# Varying a nanobody against a halobacterial thioredoxin

Target, thioredoxin from Halobacteria: MSDSQSDSDLADIRAQKRSELKQKLTEDTEDTEDTGDDTTNNEATTAKTPTDPIHITSADEFNAAVTEHDVVLVDFYADWCGPCQMLEPTVKSLAAETAATVLKVDIDQHQSLAQQYQVRGVPTLLLFNDAETVEQIVGVRDESTLRSLIQQYTQ

Starting nanobody, numbered sequentially rather than by an antibody scheme: QVQLVETGGGLVQAGGSLRLSCATSGFTSNIYRRGWYRQAPGKERELVASISRGGSTKYADSVKGRFTISRDNAKNTISLEMNSLKPDDTAVYYCNIYIEGEVYRFNWGQGTQVTVSS

The predicted pose of the binder on its target:
């Protein structure tokens, strides 16, 4: 069950209520597989990368995700926004196929997050590396463009 | 410069009604969507109601059937008629417009306080 990667103990991933976090983030494991049995060695501190986009339910969840993962792509959207819907399969593919953690933030419910990061409209994507915004992508971009941007911050 | 000014807030008893109004100015004619949002203490600002250029509306579940958004293009106003008010509707209410462009950009007013007491 807990043979997931060096799992947490190398990344200084703090132990959190494992099932509760897993339930919220679905693909994100902080210290939840924190049963101590993984391969502890000199491997890079790598958090488990979720394979599906994470739908943010709070600012605290957002902040934890951008600090816990090395590369995070954030999709600010609204359900009435047609171009935002066009991006949905793209960000799903990126979550499944790249090292980036993908977050989705509904601006109708999380306007304060949008304001905090100076997101002035939808769709807007933010790319985080080491908890800092490194790219802002305004409007729709195709998957290959976004994949290339993510690759620049993943080795 | 885009300006949005909310009026019509105040103190009202539970079960009562209020009508909020938002005067808009200083923009081009390309408003894609108009809305009202609210923020209660300690909570995130959230959508209450919005209306598209074509008249399509969206309402938060908590206000459906009680609130009605409308617009008057000749007066450049956005209105929110609020009926059957509950204490949980207590918040600062902000109007907003989304201006068409490369993205749908939002612009905010200063807010008006609505307080619903029993």
């Amino acid at each position: 069950m807990s043979d997931s990667q060096s799992d947490s103990d190398l990344a200084d991933i703090r132990a959190q209520k494992r099932s509760e976090l897993k339930q919220k983030l679905t693909e994100d494991t902080e210290d939840t597989e924190d049963t101590g049995d993984d391969t502890t060695n000199n491997e890079a501190t790598t958090a488990k990368t979720p394979t599906d986009p994470i739908h943010i339910t709070s600012a605290d969840e957002f902040n934890a995700a951008v600090t816990e993962h090395d590369v995070v792509l954030v999709d600010f959207y609204a359900d009435w926004c047609g171009p935002c819907q066009m991006l949905e399969p793209t960000v799903k593919s990126l979550a499944a196929e790249t090292a980036a953690t993908v977050l989705k933030v509904d601006i109708d419910q999380h306007q304060s997050l949008a304001q905090q990061y100076q997101v002035r409209g939808v769709p807007t994507l933010l790319l985080f590396n080491d908890a800092e915004t490194v790219e802002q992508i305004v409007g729709v971009r195709d998957e290959s463009t976004l994949r290339s941007l993510i690759q620049q911050y993943t080795q | 410069q885009v300006q949005l000014v909310e009026t019509g807030g105040g103190l009202v008893q539970a079960g009562g009604s209020l009508r909020l109004s938002c005067a808009t100015s200083g923009f081009t004619s390309n408003i894609y969507r108009r809305g009202w949002y609210r923020q209660a203490p300690g909570k995130e600002r959230e959508l209450v109601a919005s209306i598209s250029r074509g008249g399509s509306t969206k309402y938060a579940d908590s206000v459906k059937g009680r609130f009605t958004i409308s617009r008057d293009n000749a007066k450049n106003t956005i209105s929110l008629e609020m009926n059957s008010l509950k204490p949980d509707d207590t918040a600062v209410y902000y109007c907003n417009i989304y201006i068409e462009g490369e993205v749908y950009r939002f612009n905010w007013g200063q807010g008006t306080q609505v307080t619903v007491s029993s």

None of these binders was made or tested; all structures and binding effects are predictions.

## Step 1: Y98L

The binder's Y98, in CDR3, rested against the target's W80 and I107. Looking at Y98L, the predicted binding verdict was unfavorable, and the starting design remained the running best.

Leucine still met W80 but no longer reached I107, and the binder's V103 lost contact with the target's G121. Although hydrophobic, leucine probably covered this surface less well than a broad aromatic ring.

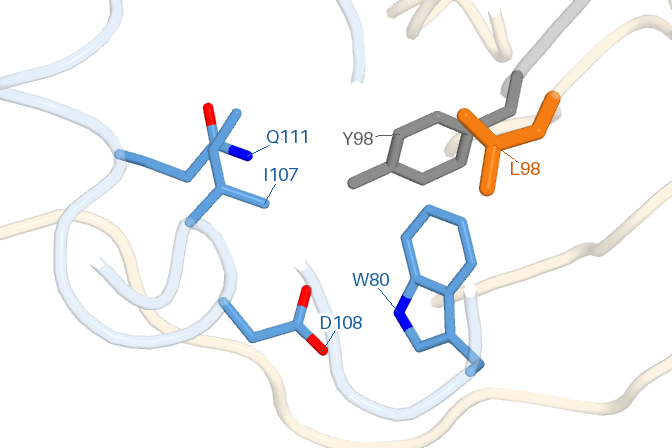
Y98L beside the target's W80, I107, D108 and Q111, with the old side chain gray, the new one orange and target residues blue. In every panel, a dashed line is a polar contact in that particular model; the description keeps to bonds found in a majority of the models.

## Step 2: Y104Q

Also in CDR3, Y104 lay against the target's W80, C81 and P83, and its backbone hydrogen-bonded to that of V122. The predicted affinity conferred by Y104Q trailed far behind that of the running best.

The variant could not be placed reliably on the target. A flexible, polar amide was presumably a poor substitute for a ring on this largely nonpolar patch.

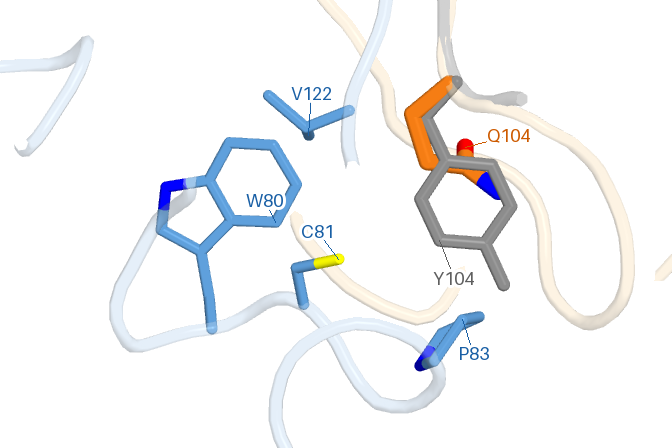
Y104Q with the target's W80, C81, P83 and V122.

## Step 3: Y104R

The same tyrosine, bordering the target's W80, C81 and P83, next became arginine. The binder bearing Y104R was predicted to stick to the target less well than the running best.

Arginine kept W80, P83 and the backbone bond to V122 but lost C81, while the binder's V103 came away from V122. Its long chain and flat, charged tip may have imitated a ring only in part.

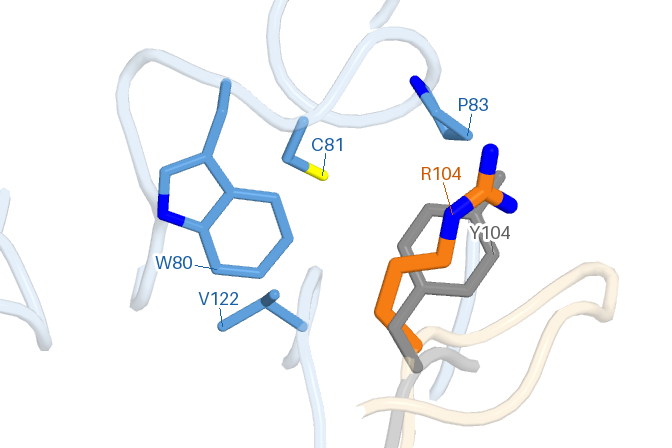
Y104R with the target's W80, C81, P83 and V122.

## Step 4: R33G

In CDR1, the binder's R33 leaned against the target's W80. Predicted binding after R33G was greatly reduced.

No dependable binding arrangement emerged. Glycine removes the side chain and loosens the backbone, and either effect could have undermined the fit around W80.

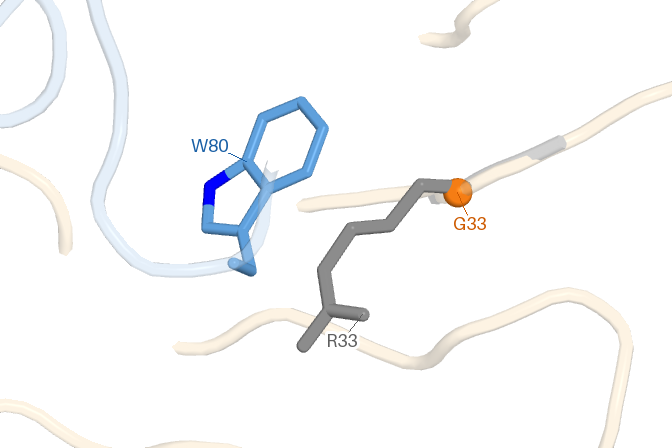
R33G near the target's W80.

## Step 5: R33E

This mutation exchanged the arginine beside the target's W80 for a shorter, negatively charged residue. In the R33E mutant, computed target binding was sharply diminished.

Again the binder's placement was uncertain. Arginine can lay its positive charge over a tryptophan ring, an attraction that glutamate cannot offer and whose loss might explain the result.

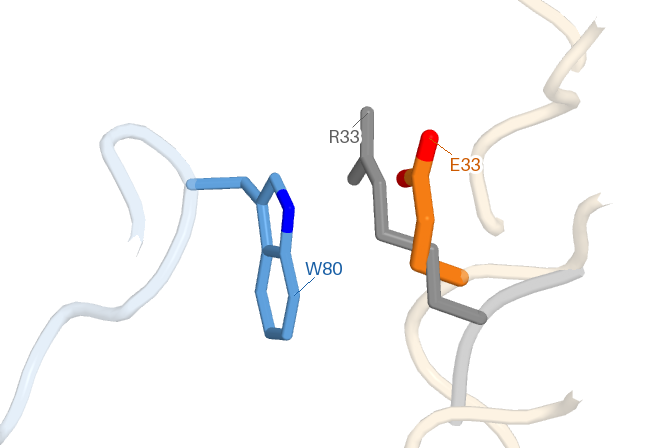
R33E near the target's W80.

## Step 6: F106K

The CDR3 residue F106 nestled among the target's I107, V119, R120 and G121, with a backbone-to-backbone hydrogen bond to R120. For F106K, the predicted verdict on binding was strongly unfavorable.

The modelled complex was too uncertain to interpret. Lysine probably suited the site poorly because it removed a ring from hydrophobic surroundings and introduced a positive charge near R120.

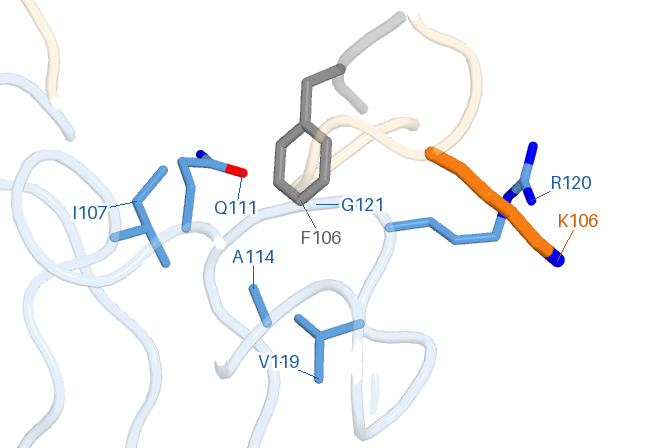
F106K with the target's I107, Q111, A114, V119, R120 and G121.

## Step 7: E102D

At the margin of the interface, E102 in CDR3 only grazed the target's R141. The expected affinity conferred by E102D exceeded that of the running best, and the mutation was carried forward.

Aspartate, with the same charge on a shorter side chain, brushed P123 and G139 instead. Such faint contacts did not explain the gain, though a more favorable loop shape was one possibility.

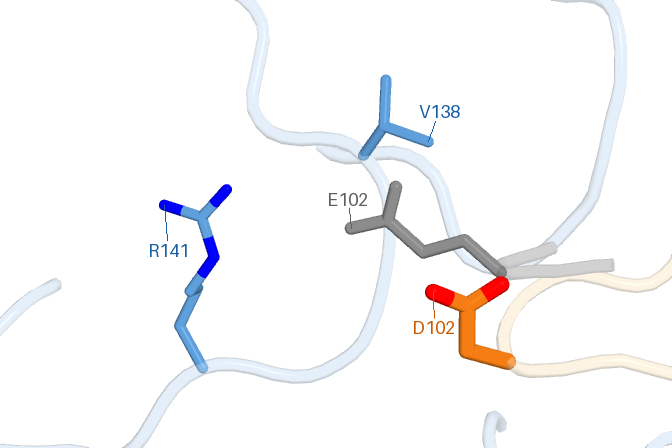
E102D with the target's V138 and R141.

## Step 8: Y98R

In the new running best, the binder's Y98 still touched the target's W80 and I107. With Y98R, the binder was predicted to hold the target far less well.

The variant had no trustworthy position on the target. Arginine has ample length, so the likelier problems were its charge and the loss of a rigid aromatic face.

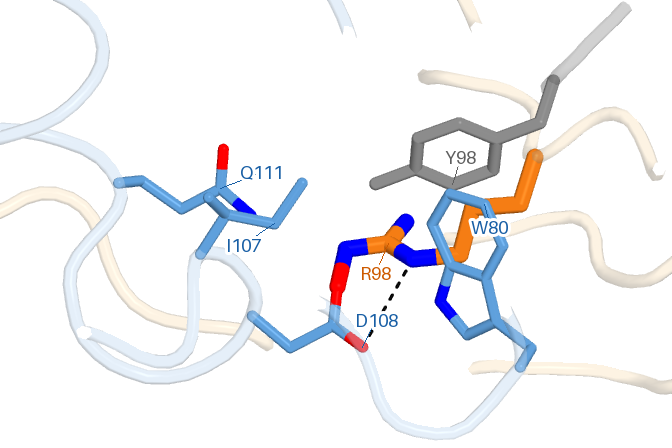
Y98R with the target's W80, I107, D108 and Q111.

## Step 9: Y98D

The same tyrosine, against the target's W80 and I107, was changed to aspartate. After Y98D, modelled binding was much reduced.

How this variant would dock remained unresolved. A short carboxylate covers little surface and is costly to strip of water. Since both charges had fared worse than leucine, the site appeared to prefer nonpolar bulk.

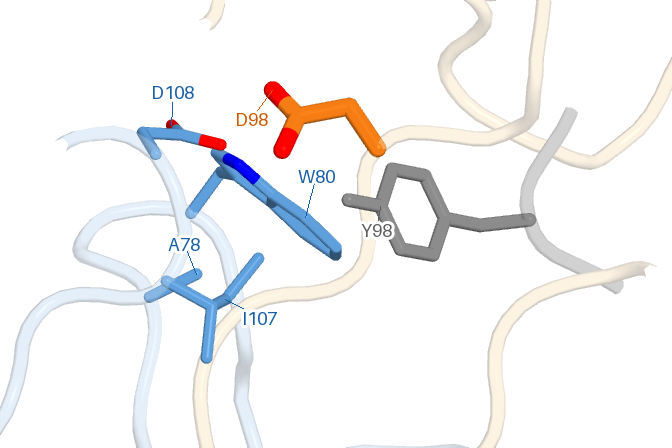
Y98D with the target's A78, W80, I107 and D108.

## Step 10: Y104F

This mutation removed only the hydroxyl from the binder's Y104, whose side chain met the target's W80, C81 and P83. The Y104F mutant showed enhanced predicted binding and, still carrying D102, became the running best.

Phenylalanine kept those contacts and the backbone bond to V122, so no new partner accounted for the gain. Plausibly the ring did the useful work, while the hydroxyl was a polar burden beside a nonpolar surface.

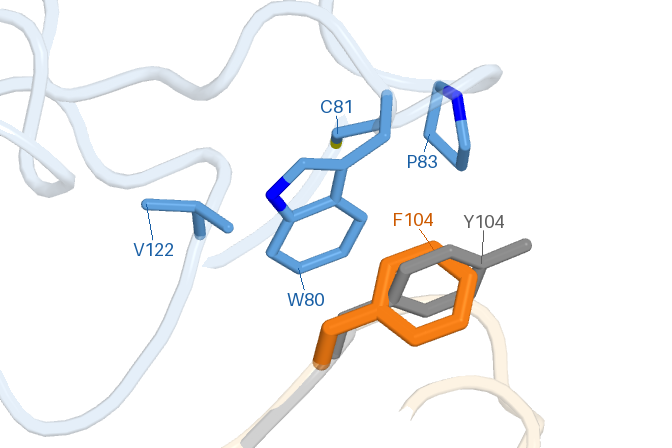
Y104F with the target's W80, C81, P83 and V122.

## Step 11: F106L

By now the binder's F106 touched the target's Q111 and V122 as well as I107, V119, R120 and G121. Looking at F106L, the computed verdict was heavily unfavorable.

Leucine retained the backbone bond to R120 but none of the close packing. The framework residue E44 also lost its hold on the target's H110 and S112. Hydrophobicity alone seemed insufficient: the site apparently needed the ring's size and flat shape.

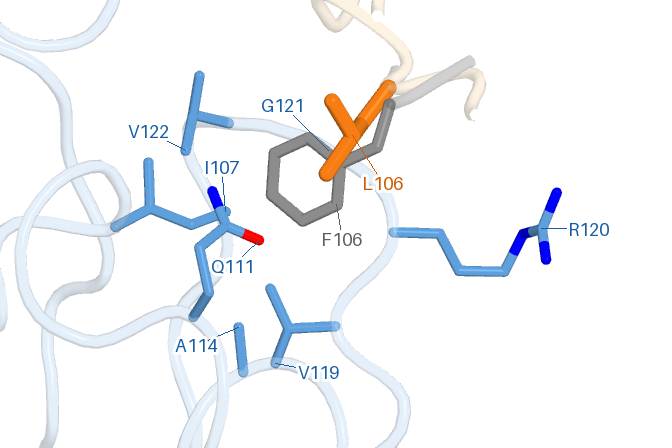
F106L with the target's I107, Q111, A114, V119, R120, G121 and V122.

## Step 12: D102M

The binder's D102 made only glancing contact with the target's P83, V122 and P123. The predicted affinity conferred by D102M fell short of that of the running best.

Methionine merely skimmed P83 and P123, finding no real packing for its longer, nonpolar chain. The contacts said little about the loss, but with aspartate ahead of both glutamate and methionine, a short polar residue may have suited this loop position.

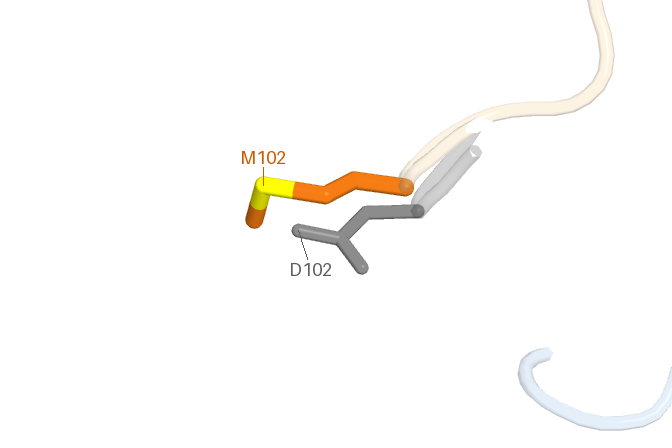
Close-up of D102M, with no target residue near enough to be drawn.

## Step 13: F104W

Here the binder's F104, lying against the target's W80, C81 and P83, received a larger ring system. The binder bearing F104W was expected to stick far less well than the running best.

Tryptophan kept the same partners and the backbone bond to V122. Elsewhere, the binder's Y98 regained a contact with the target's I107 that had lapsed, while E44 lost its hydrogen bond to the S112 backbone. These shifts hardly explained so large a drop, although the bulkier ring may have strained the fit.

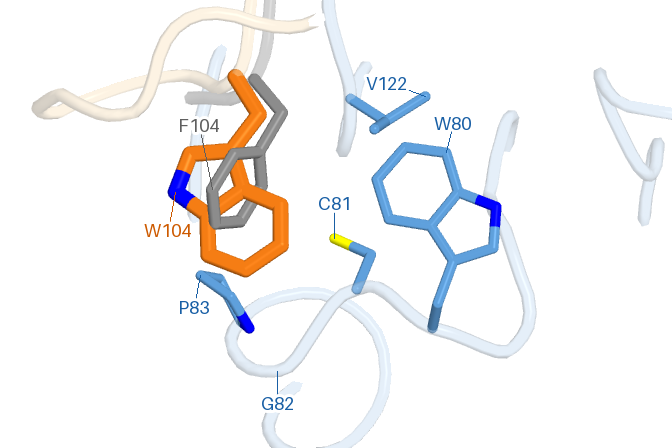
F104W with the target's W80, C81, G82, P83 and V122.

## Step 14: R33S

The binder's R33, still against the target's W80, was replaced by a small polar residue. Following R33S, predicted binding was severely reduced.

As with glycine and glutamate, no credible complex was obtained. Serine has neither glycine's flexibility nor glutamate's charge, which pointed to the loss of arginine itself as the shared cause. These variants could not separate the value of its length from that of its charge.

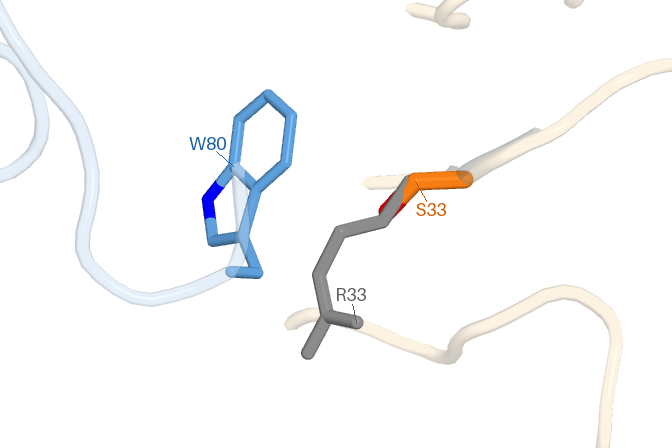
R33S near the target's W80.

## Step 15: R105Y

In CDR3, R105 lightly touched the target's R120, G121 and V138; in the starting design, its positive charge had sat close to that of R120. In the R105Y mutant, computed binding was enhanced, and the mutation joined D102 and F104 in the running best.

Tyrosine settled against R120. The exchange probably both relieved repulsion between like charges and gave the target's arginine an aromatic face to rest on.

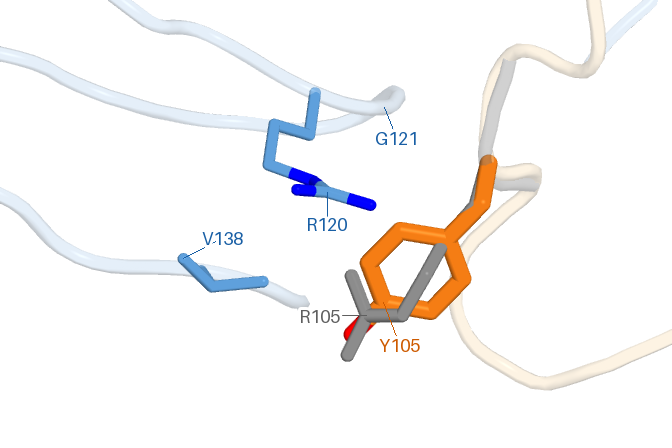
R105Y with the target's R120, G121 and V138.

## Step 16: Y32I

The binder's Y32, in CDR1, was another neighbor of the target's W80. For Y32I, the predicted binding verdict was unfavorable, and the mutation was not kept.

Isoleucine still touched W80, but the framework loosened its grip: E44 lost packing against the target's H110 and its bond to the S112 backbone, and R45 lost its backbone bond to Q111. A branched side chain may have seated differently against W80 than a ring did, shifting the binder.

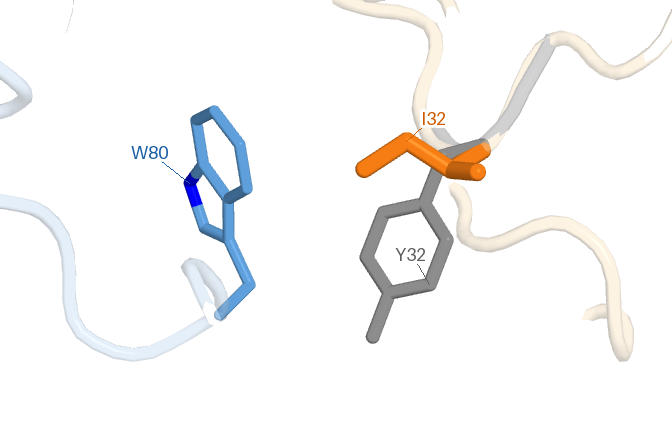
Y32I near the target's W80.

## What the predictions favor

The best design came from step 15 and carried E102D, Y104F and R105Y. Its predicted binding was far better than that of the starting nanobody, and its interface was modelled with confidence.

Final sequence: QVQLVETGGGLVQAGGSLRLSCATSGFTSNIYRRGWYRQAPGKERELVASISRGGSTKYADSVKGRFTISRDNAKNTISLEMNSLKPDDTAVYYCNIYIEGDVFYFNWGQGTQVTVSS

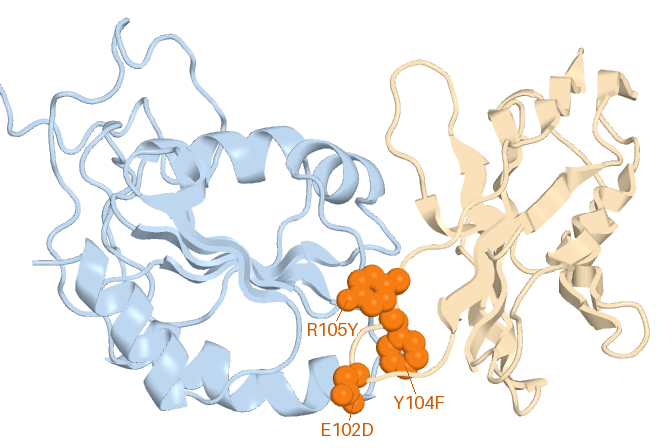
The final complex, with the target pale blue, the binder pale orange and the side chains that differ from the start as orange spheres.

The predictions favored surrounding the target's W80 with the binder's Y32, R33, Y98 and F104. Aromatic rings outperformed aliphatic replacements at 32 and 98, and arginine was far ahead of every alternative tried at 33. At 104, phenylalanine suited the W80, C81 and P83 patch better than tyrosine, while glutamine, arginine and the larger tryptophan all set predicted binding back.

A second anchor was the binder's F106, set among the target's I107, Q111, A114 and V119 through V122, where even leucine was inadequate. Backbone bonds from binder positions 104 and 106 to the target's V122 and R120 accompanied this packing. Nearby, the models preferred tyrosine over arginine at 105, facing R120, and a short aspartate at the peripheral position 102.

The binder's Y37, E44, R45, L47 and W108 engaged the target between D108 and S112, K58 formed salt bridges with D79 and D108, and V103 met G121 and V138. None of these binder residues was varied, so their preferences remained unknown.

Overall, the predictions favored keeping R33 and well-sized aromatic rings, while avoiding charges at 98, 104 and 106, excess bulk at 104 and a positive side chain beside the target's R120.